Engineer: The binder covers a surface of a PWI domain-containing protein from Sordariomyceta, where hydrophobic helix and loop residues lie among acidic side chains.

The target sequence is: MASSVDAKLLKSTKFPPEFNKKVDMQKVNAEVMKKWIAGKISEILGNDDDVVIELCFNLIEGARFPDIKTMQIQLTGFLDKDTAAFCKELWSLCLSAQSNPQGVPKELLEAKKLELIQEKVCSTLTLNVLPLTVT

The starting 90-residue minibinder is: DLVDRLSVEQLDRAFERLREFYERRARERGLSDPRRRVRYIRRIFRYQEKFRRRELSIAARKMLLRMLLRAARRLGDDEALEIVRRVVNQ

Backbone model:
């Protein structure tokens, strides 16, 4: 009944092939990922919506090996047309993060370096997603 | 889990009764309550139309209700938990 509707959506949705790869969240720096999630969701929505942000946190922390396909179905009502792109980028970052010993995606290390170099106040509007200990 | 016991219709009914409770609470205590959890609960109810129209997956609707009850528990709003319990028993 309820699960059959979600299962039908899961069956009829085409997902990127990387969604079949496993991510071990114990190898991923959760604080770094939460910072990125908060900033990206705020950018998509154009406002500070901590409900959707926390919902995403609950989904990614809900299992050691999250099911990104199911997560995308669950996020669709909140991010609408932007959901697929968000989930694709999120998963790509998680896959990158688990390849590094520190659990930080390479993509976010470069963004953090650029942010520190700029030293401009006008960049303070994004949520602070990256931990300061990232080298 | 109390939320897991709700049928699809009971999810909608529980959410609506909680919205009515928190609207009444806001009227009684003033709209300027600065507490973060009060504002957070109010933001959850911005999704009331999507919830009512079932534009959110059932798992997402259950998660929203859990998040609401967690915040209610931290505020000491025991009546919110009772509202959901009564809906489960209908």
């Amino acid at each position: 009944m309820a699960s059959s509707v979600d299962a039908k959506l899961l069956k009829s949705t085409k997902f990127p092939p990387e969604f079949n790869k496993k991510v071990d969240m114990q190898k991923v720096n959760a604080e770094v990922m939460k910072k990125w999630i908060a900033g990206k969701i705020s950018e998509i929505l154009g406002n500070d919506d901590d409900v959707v942000i926390e919902l995403c946190f609950n989904l990614i922390e809900g299992a050691r090996f999250p099911d990104i396909k199911t997560m995308q179905i669950q996020l669709t009502g909140f991010l609408d047309k932007d959901t697929a792109a968000f989930c694709k980028e999120l998963w790509s970052l998680c896959l990158s993060a688990q390849s590094n010993p520190q659990g930080v995606p390479k993509e976010l290390l470069e963004a953090k370096k650029l942010e520190l170099i700029q030293e401009k106040v006008c960049s303070t509007l994004t949520l602070n997603v990256l931990p300061l200990t990232v080298t | 889990d109390l939320v897991d016991r709700l049928s699809v219709e009971q999810l909608d009914r529980a959410f609506e009764r909680l919205r009515e409770f928190y609207e009444r609470r806001a009227r009684e205590r003033g709209l300027s309550d600065p507490r973060r959890r009060v504002r957070y609960i109010r933001r959850i109810f911005r999704y009331q139309e999507k919830f009512r129209r079932r534009e959110l997956s059932i798992a997402a609707r259950k998660m929203l209700l859990r998040m609401l009850l967690r915040a209610a528990r931290r505020l000491g709003d025991d009546e919110a938990l009772e509202i959901v319990r009564r809906v489960v028993n209908q």

Analyst: The binder's second and third helices and their connecting loop face that surface. Every structure and binding verdict here comes from computation, not experiment.

Engineer: In the binder's third helix, M67 rests against target V51, E54 and L55. Could M67T boost binding?

Analyst: No, it is predicted to reduce binding. Threonine only grazes E54 and L55, and seems too short to fill the space. New hydrogen bonds from the binder's backbone to target D6 do not compensate.

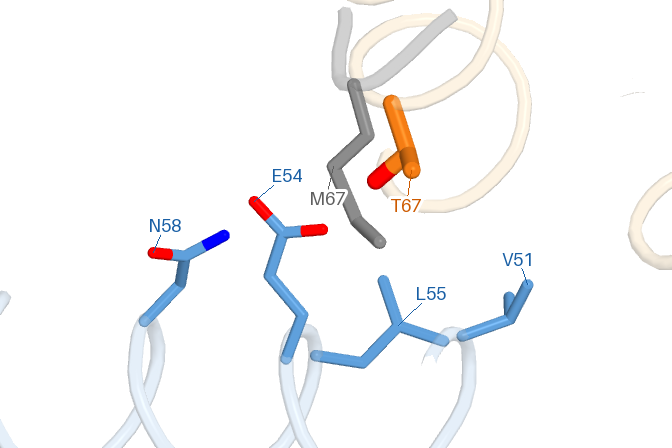
M67T beside target V51, E54, L55 and N58, with the old side chain gray, the new one orange and target residues blue. Here and below, any dashes link polar atoms that lie close in one sampled model; a bond that most other predictions lack is treated as absent in the text.

Engineer: Second-helix Y47 hydrogen-bonds to target D49 and contacts V52 and F78, while binder loop residue S57 brushes D6, I73 and Q74. Would Y47M+S57Q tighten or loosen the grip?

Analyst: Loosen it greatly, by prediction. No reliable bound arrangement emerges. Losing the tyrosine's ring and hydroxyl is a plausible cause, but the mutations are not separated.

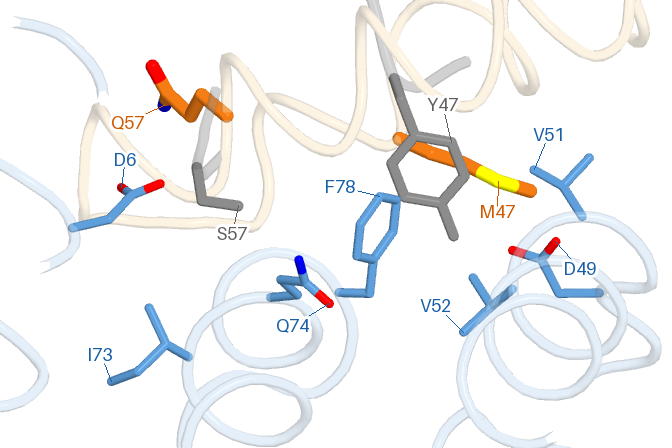
Y47M+S57Q laid onto the incumbent's pose, near target D6, D49, V52, Q74 and F78.

Engineer: Binder R43 forms a salt bridge with target D50, E55 skims target G77, and L64 meets target L55 and F78. If we make R43L+E55Y+L64F, do we lose affinity?

Analyst: Yes, predicted affinity falls steeply, and the binder's placement becomes uncertain. Removing a charge pair and crowding the hydrophobic patch could both contribute.

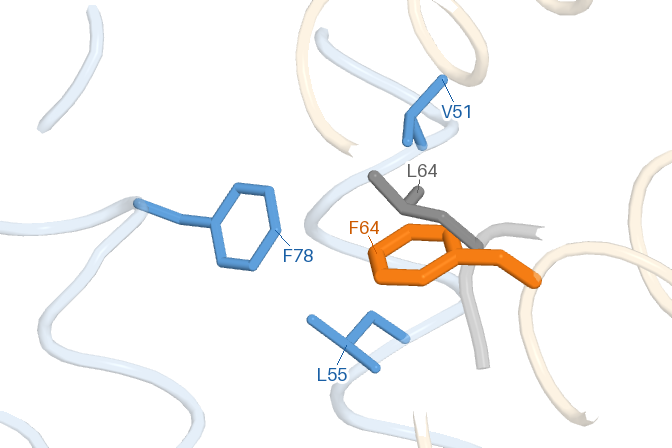
L64F with target V51, L55 and F78.

Engineer: Y40, in the second helix, lies against target D50, V51 and E54 and hydrogen-bonds to E54. Is Y40V predicted to be the better binder?

Analyst: No, predicted far worse. Valine hardly reaches D50 and V51, and binder Y47 loses target V52. This lone mutation suggests that tyrosine's reach, its hydroxyl or both matter here.

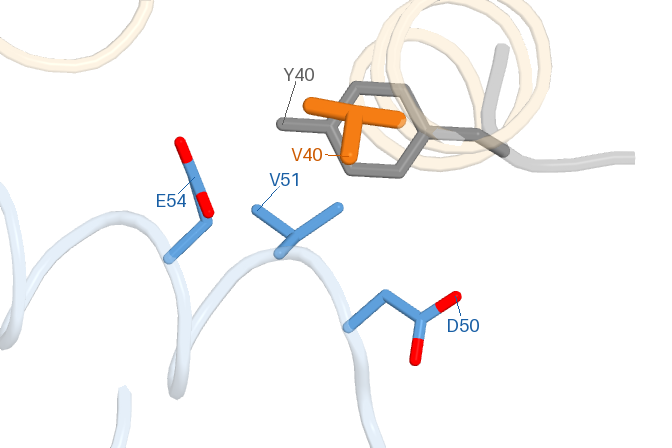
Y40V with target D50, V51 and E54.

Engineer: Binder K50 bonds to the target's G77 backbone and pairs with D80. In the loop, L56 covers target G77 and F78, and S57 brushes D6, I73 and Q74. Suppose we introduce K50Q+L56S+S57K. What happens to binding?

Analyst: Little change is predicted, so the incumbent stays. Q50 has no lasting contact, but S56 meets target V5 and K57 bonds to the I73 backbone. Binder R43 also gains a salt bridge to target D49. Gains may be offsetting losses.

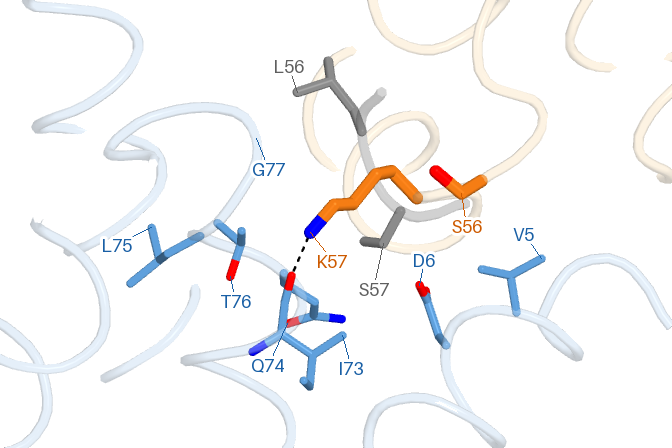
L56S+S57K near target V5, D6, I73, Q74 and G77.

Engineer: In the third helix, A60 touches target F78, and M67 spans V51, E54 and L55. Could A60F+M67Y strengthen binding?

Analyst: No, predicted binding drops sharply. No dependable complex emerges, perhaps because the added rings are too bulky for this helix to settle against the target.

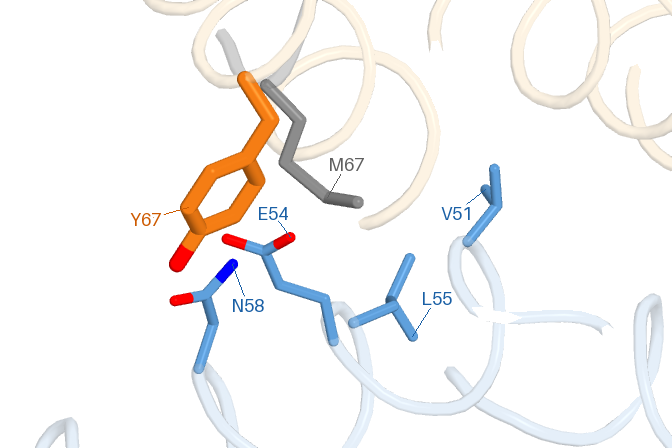
M67Y laid onto the incumbent's pose, beside target V51, E54, L55 and N58.

Engineer: Binder Y40 contacts target D50, V51 and E54, R43 pairs with D50, and E55 skims G77. Would Y40N+R43W+E55L tighten or loosen the grip?

Analyst: It is predicted to loosen a great deal, leaving no convincing pose. That fits the earlier cost of shortening Y40, though losing arginine's charge beside an acidic loop may also hurt.

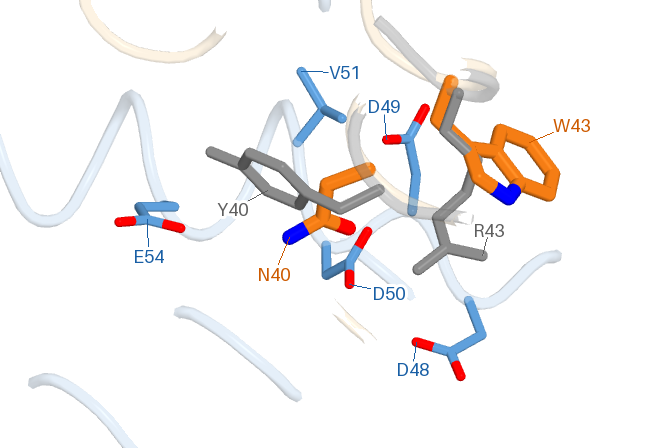
Y40N+R43W laid onto the incumbent's pose, near target D48, D49, D50, V51 and E54.

Engineer: Binder R43 and K50 pair with target D50 and D80 respectively, and L64 sits against L55 and F78. With R43W+K50I+L64I, do we lose affinity?

Analyst: Yes, computed affinity drops heavily, and the binder cannot be placed with confidence. Giving up positive charge at both acidic sites may be responsible, as may isoleucine's different branching.

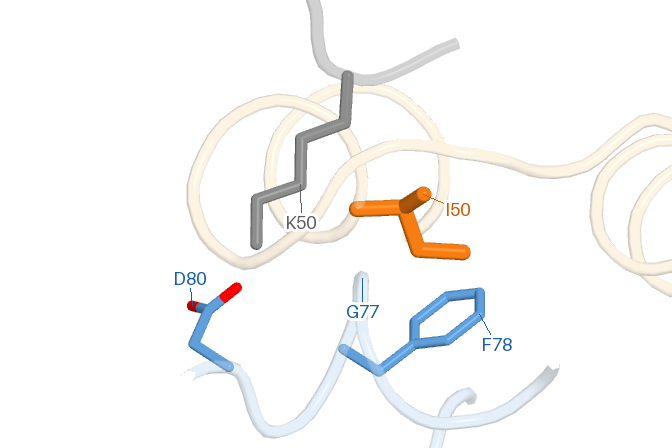
K50I laid onto the incumbent's pose, with target G77, F78 and D80.

Engineer: Binder S57 lightly touches target D6, I73 and Q74, and third-helix M63 contacts L55 and N58. Is S57V+M63Q predicted to bind better?

Analyst: Yes, predicted better, and it becomes the incumbent. V57 sits more firmly against the same neighbors, while Q63 lies along target L55 and L59. Binder R36 and R43 gain salt bridges to D50 and D49 respectively, although L56 and A60 leave target F78. The interface may be settling differently, and neither mutation can take sole credit.

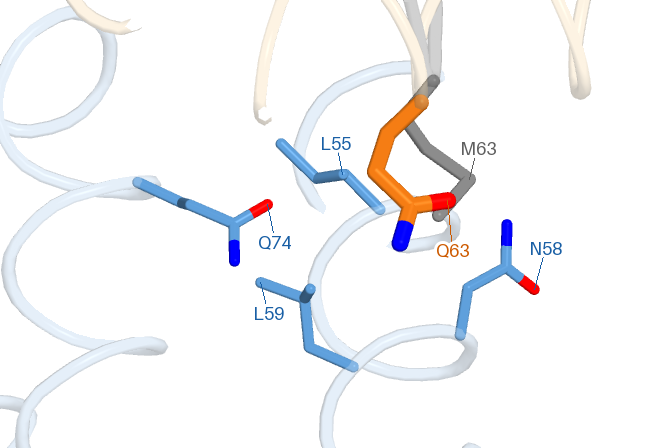
M63Q with target L55, N58, L59 and Q74.

Engineer: Binder A60 now rests against target Q74. Suppose A60W goes in. What happens to binding?

Analyst: Hardly any change is expected, and the mutation is not kept. Tryptophan bonds to the target's I73 backbone and contacts Q74, T76 and G77, but binder V57 loses I73 and Q74. It seems to trade contacts with its neighbor.

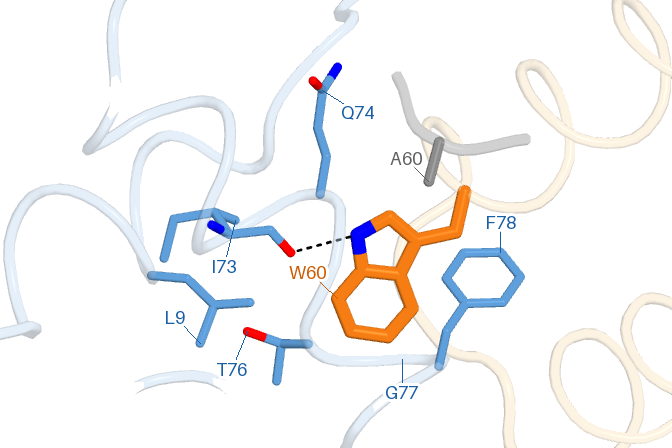
A60W among target I73, Q74, T76, G77 and F78.

Engineer: Along the second helix, R36 pairs with target D50, and R43 pairs with D49 and D50 and touches V51. Binder Y47 bonds to D49 and covers V51, V52 and F78. Could R36K+R43H+Y47H boost binding?

Analyst: No, it is expected to weaken binding. Both histidines hydrogen-bond to D49, but K36 has no stable partner and H47 misses V52. Histidine is mostly uncharged, so the lost salt bridges probably contribute.

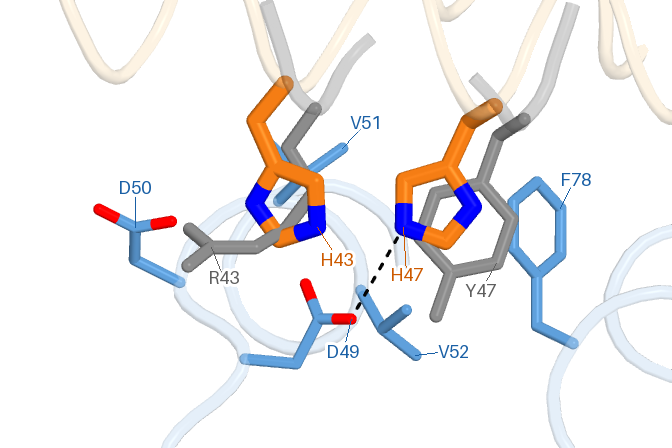
R43H+Y47H with target D49, D50, V51, V52 and F78.

Engineer: Binder M67 still lies across target V51, E54 and L55. Would M67R tighten or loosen the grip?

Analyst: Loosen it markedly, in the prediction. Arginine forms a salt bridge with E54, but the binder adopts a different pose. Together with M67T, this suggests the site needs both length and hydrophobic character.

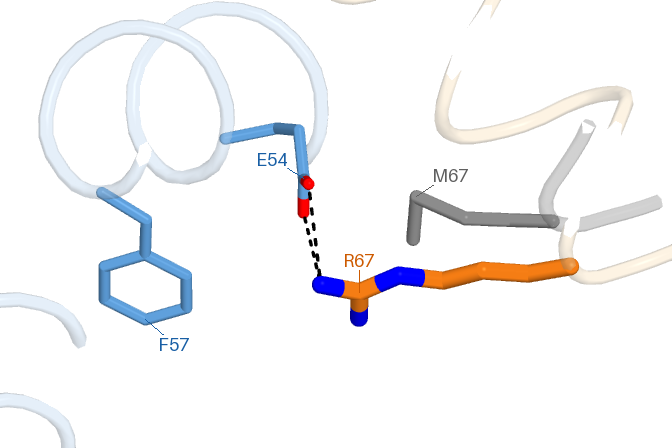
M67R with target E54 and F57, the old binder laid onto the new pose.

Engineer: Binder Q63 contacts target L55 and L59. If we make Q63V, do we lose affinity?

Analyst: Yes, predicted affinity falls a long way. Valine keeps L55 but misses L59, and binder K50 loses its bonds to target G77 and D80. Since methionine and glutamine both serve here, reach appears to matter more than hydrophobicity.

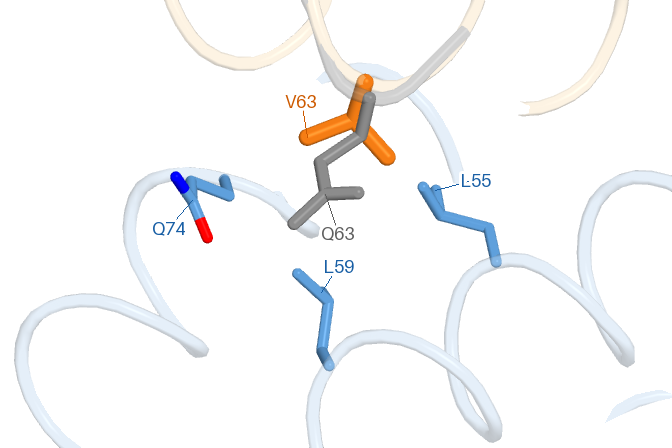
Q63V with target L55, L59 and Q74.

Engineer: Binder Y47 bonds to target D49 and covers V51, V52 and F78. Nearby, binder F51 meets G77 and F78, while L56 grazes D6 and G77. Is Y47F+F51L+L56I predicted to be the better binder?

Analyst: No, predicted far worse. F47 and L51 keep their packing partners and I56 finds target V5, but the D49 hydrogen bond is gone and binder V57 loses D6 and I73. The missing hydroxyl is a suspect, though it is not isolated.

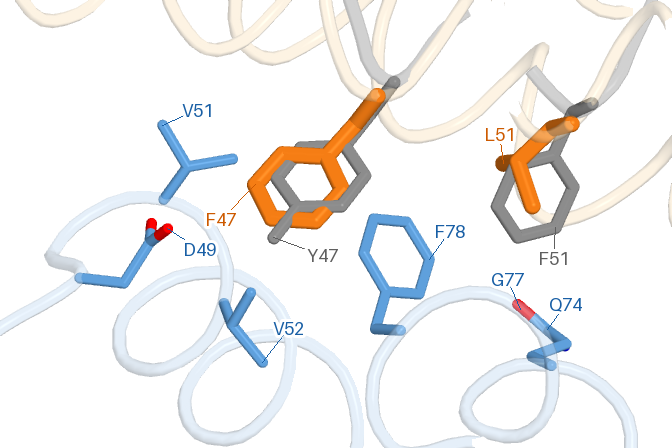
Y47F+F51L with target D49, V51, V52, G77 and F78.

Engineer: Binder F51 lies over target G77 and F78, E55 now skims V5, and V57 contacts D6, I73 and Q74. Suppose we introduce F51Y+E55F+V57K. How does binding respond?

Analyst: It is predicted to weaken greatly. Y51 adds a bond to the G77 backbone, but F55 finds no steady partner and K57 makes only glancing contact. Binder I58 also loses its backbone bond to target D6, so the loop region may be poorly seated.

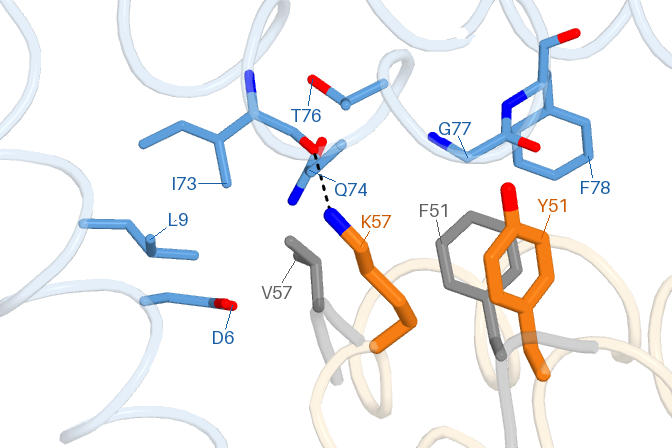
F51Y+V57K near target D6, I73, Q74, G77 and F78.

Engineer: Binder V57 sits against target D6, I73 and Q74. In the third helix, I58 bonds to D6 through its backbone, and R70 brushes N58. Could V57S+I58V+R70K boost binding?

Analyst: Yes, it is predicted to, and this becomes the incumbent. V58 keeps the backbone bond and nestles against target S3 and D6, while S57 and K70 touch the target only lightly. Binder L56 regains G77 and F78, though the R36–D50 and R43–D49 salt bridges go. A better fit near the target's N-terminus may explain the combined gain.

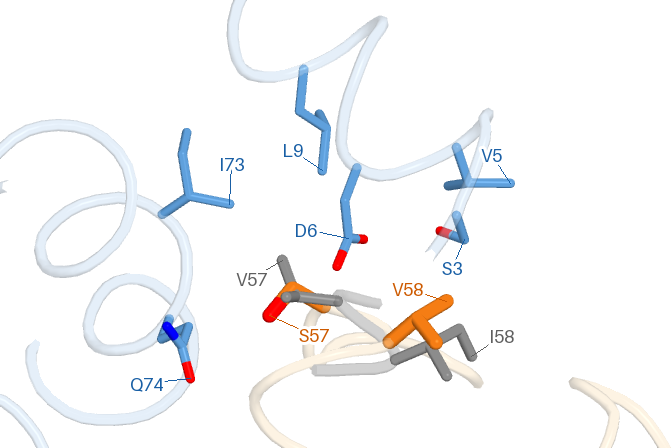
V57S+I58V with target S3, V5, D6, I73 and Q74.

Engineer: Binder Y40 covers target D50 and V51 and bonds to E54. The backbones of binder V58 and A59 bond to D6, with V58 also touching S3 and A59 touching Q74. Would Y40H+V58N+A59H tighten or loosen the grip?

Analyst: The modelled grip loosens severely. H40 hydrogen-bonds to D50 and E54, and H59 to Q74, but N58 disengages and the backbone bonds to D6 vanish. Losing that anchor may outweigh the new bonds.

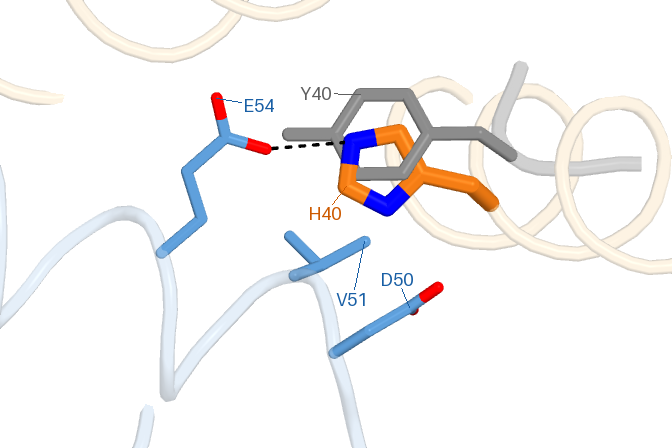
Y40H with target D50, V51 and E54.

Engineer: D77, in a binder loop, has no persistent target contact. If we make D77M, do we lose affinity?

Analyst: No, we gain predicted affinity, and the mutation is carried forward. M77 makes no stable contact either. Elsewhere, binder R43 and Y47 gain packing against target V51, while L56 leaves G77 and F78. Removing a negative charge might help against an acidic surface, but the contacts do not explain the result.

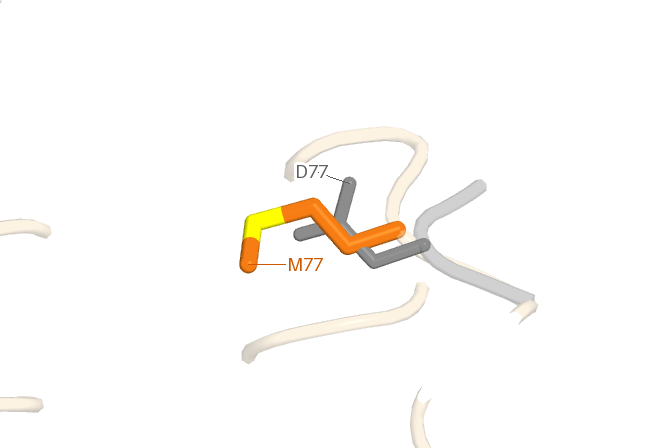
D77M, with no target residue close enough to draw.

Engineer: Binder R43 now pairs with target D49 and D50 and touches V51, while Q63 meets L55 and L59. Is R43H+Q63H predicted to bind better?

Analyst: No, predicted far worse. H43 only grazes D50 and V51, and H63 keeps L55 but loses L59. Lost charge pairing and a poorer fit at position 63 could each play a part.

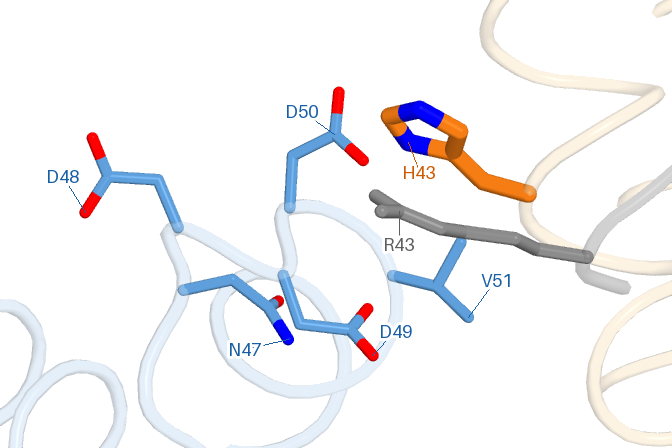
R43H with target N47, D48, D49, D50 and V51.

Engineer: Which design comes out best overall?

Analyst: The one carrying I58V+M63Q+R70K+D77M, with position 57 back to serine. It is predicted to bind far better than the start, with a confidently modelled interface.

Its sequence is: DLVDRLSVEQLDRAFERLREFYERRARERGLSDPRRRVRYIRRIFRYQEKFRRRELSVAARKQLLRMLLKAARRLGMDEALEIVRRVVNQ

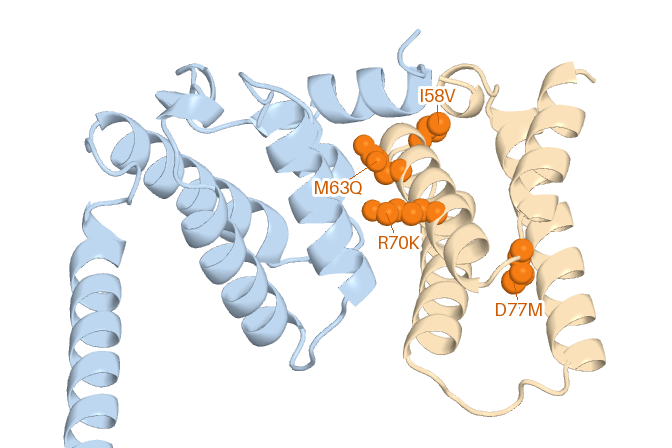
The whole final complex, with the target pale blue, the binder pale orange and side chains that differ from the start as orange spheres.

Engineer: What does this target want from a binder?

Analyst: The predictions favor hydrophobic cover over target V51, L55 and F78, supplied by binder I44, F51, L64 and a long, flexible M67. Around that, they favor tyrosines at binder positions 40 and 47, which pack while bonding to target E54 and D49, and arginine at 43 for D49 and D50. Binder K50 pairs with target D80, though one combination replaces it without clear cost.

Binder position 63 seems to need a long, flexible side chain, such as glutamine reaching target L55 and L59. Small residues at binder positions 57 to 59 suit the area around target D6, where the backbone supplies hydrogen bonds. Position 60 tolerates tryptophan without benefit.

The clearest things to avoid are short side chains at binder positions 40, 63 and 67, and arginine at 67. The predictions also disfavor every variant that replaces R43 or Y47, although that evidence comes only from combined mutations.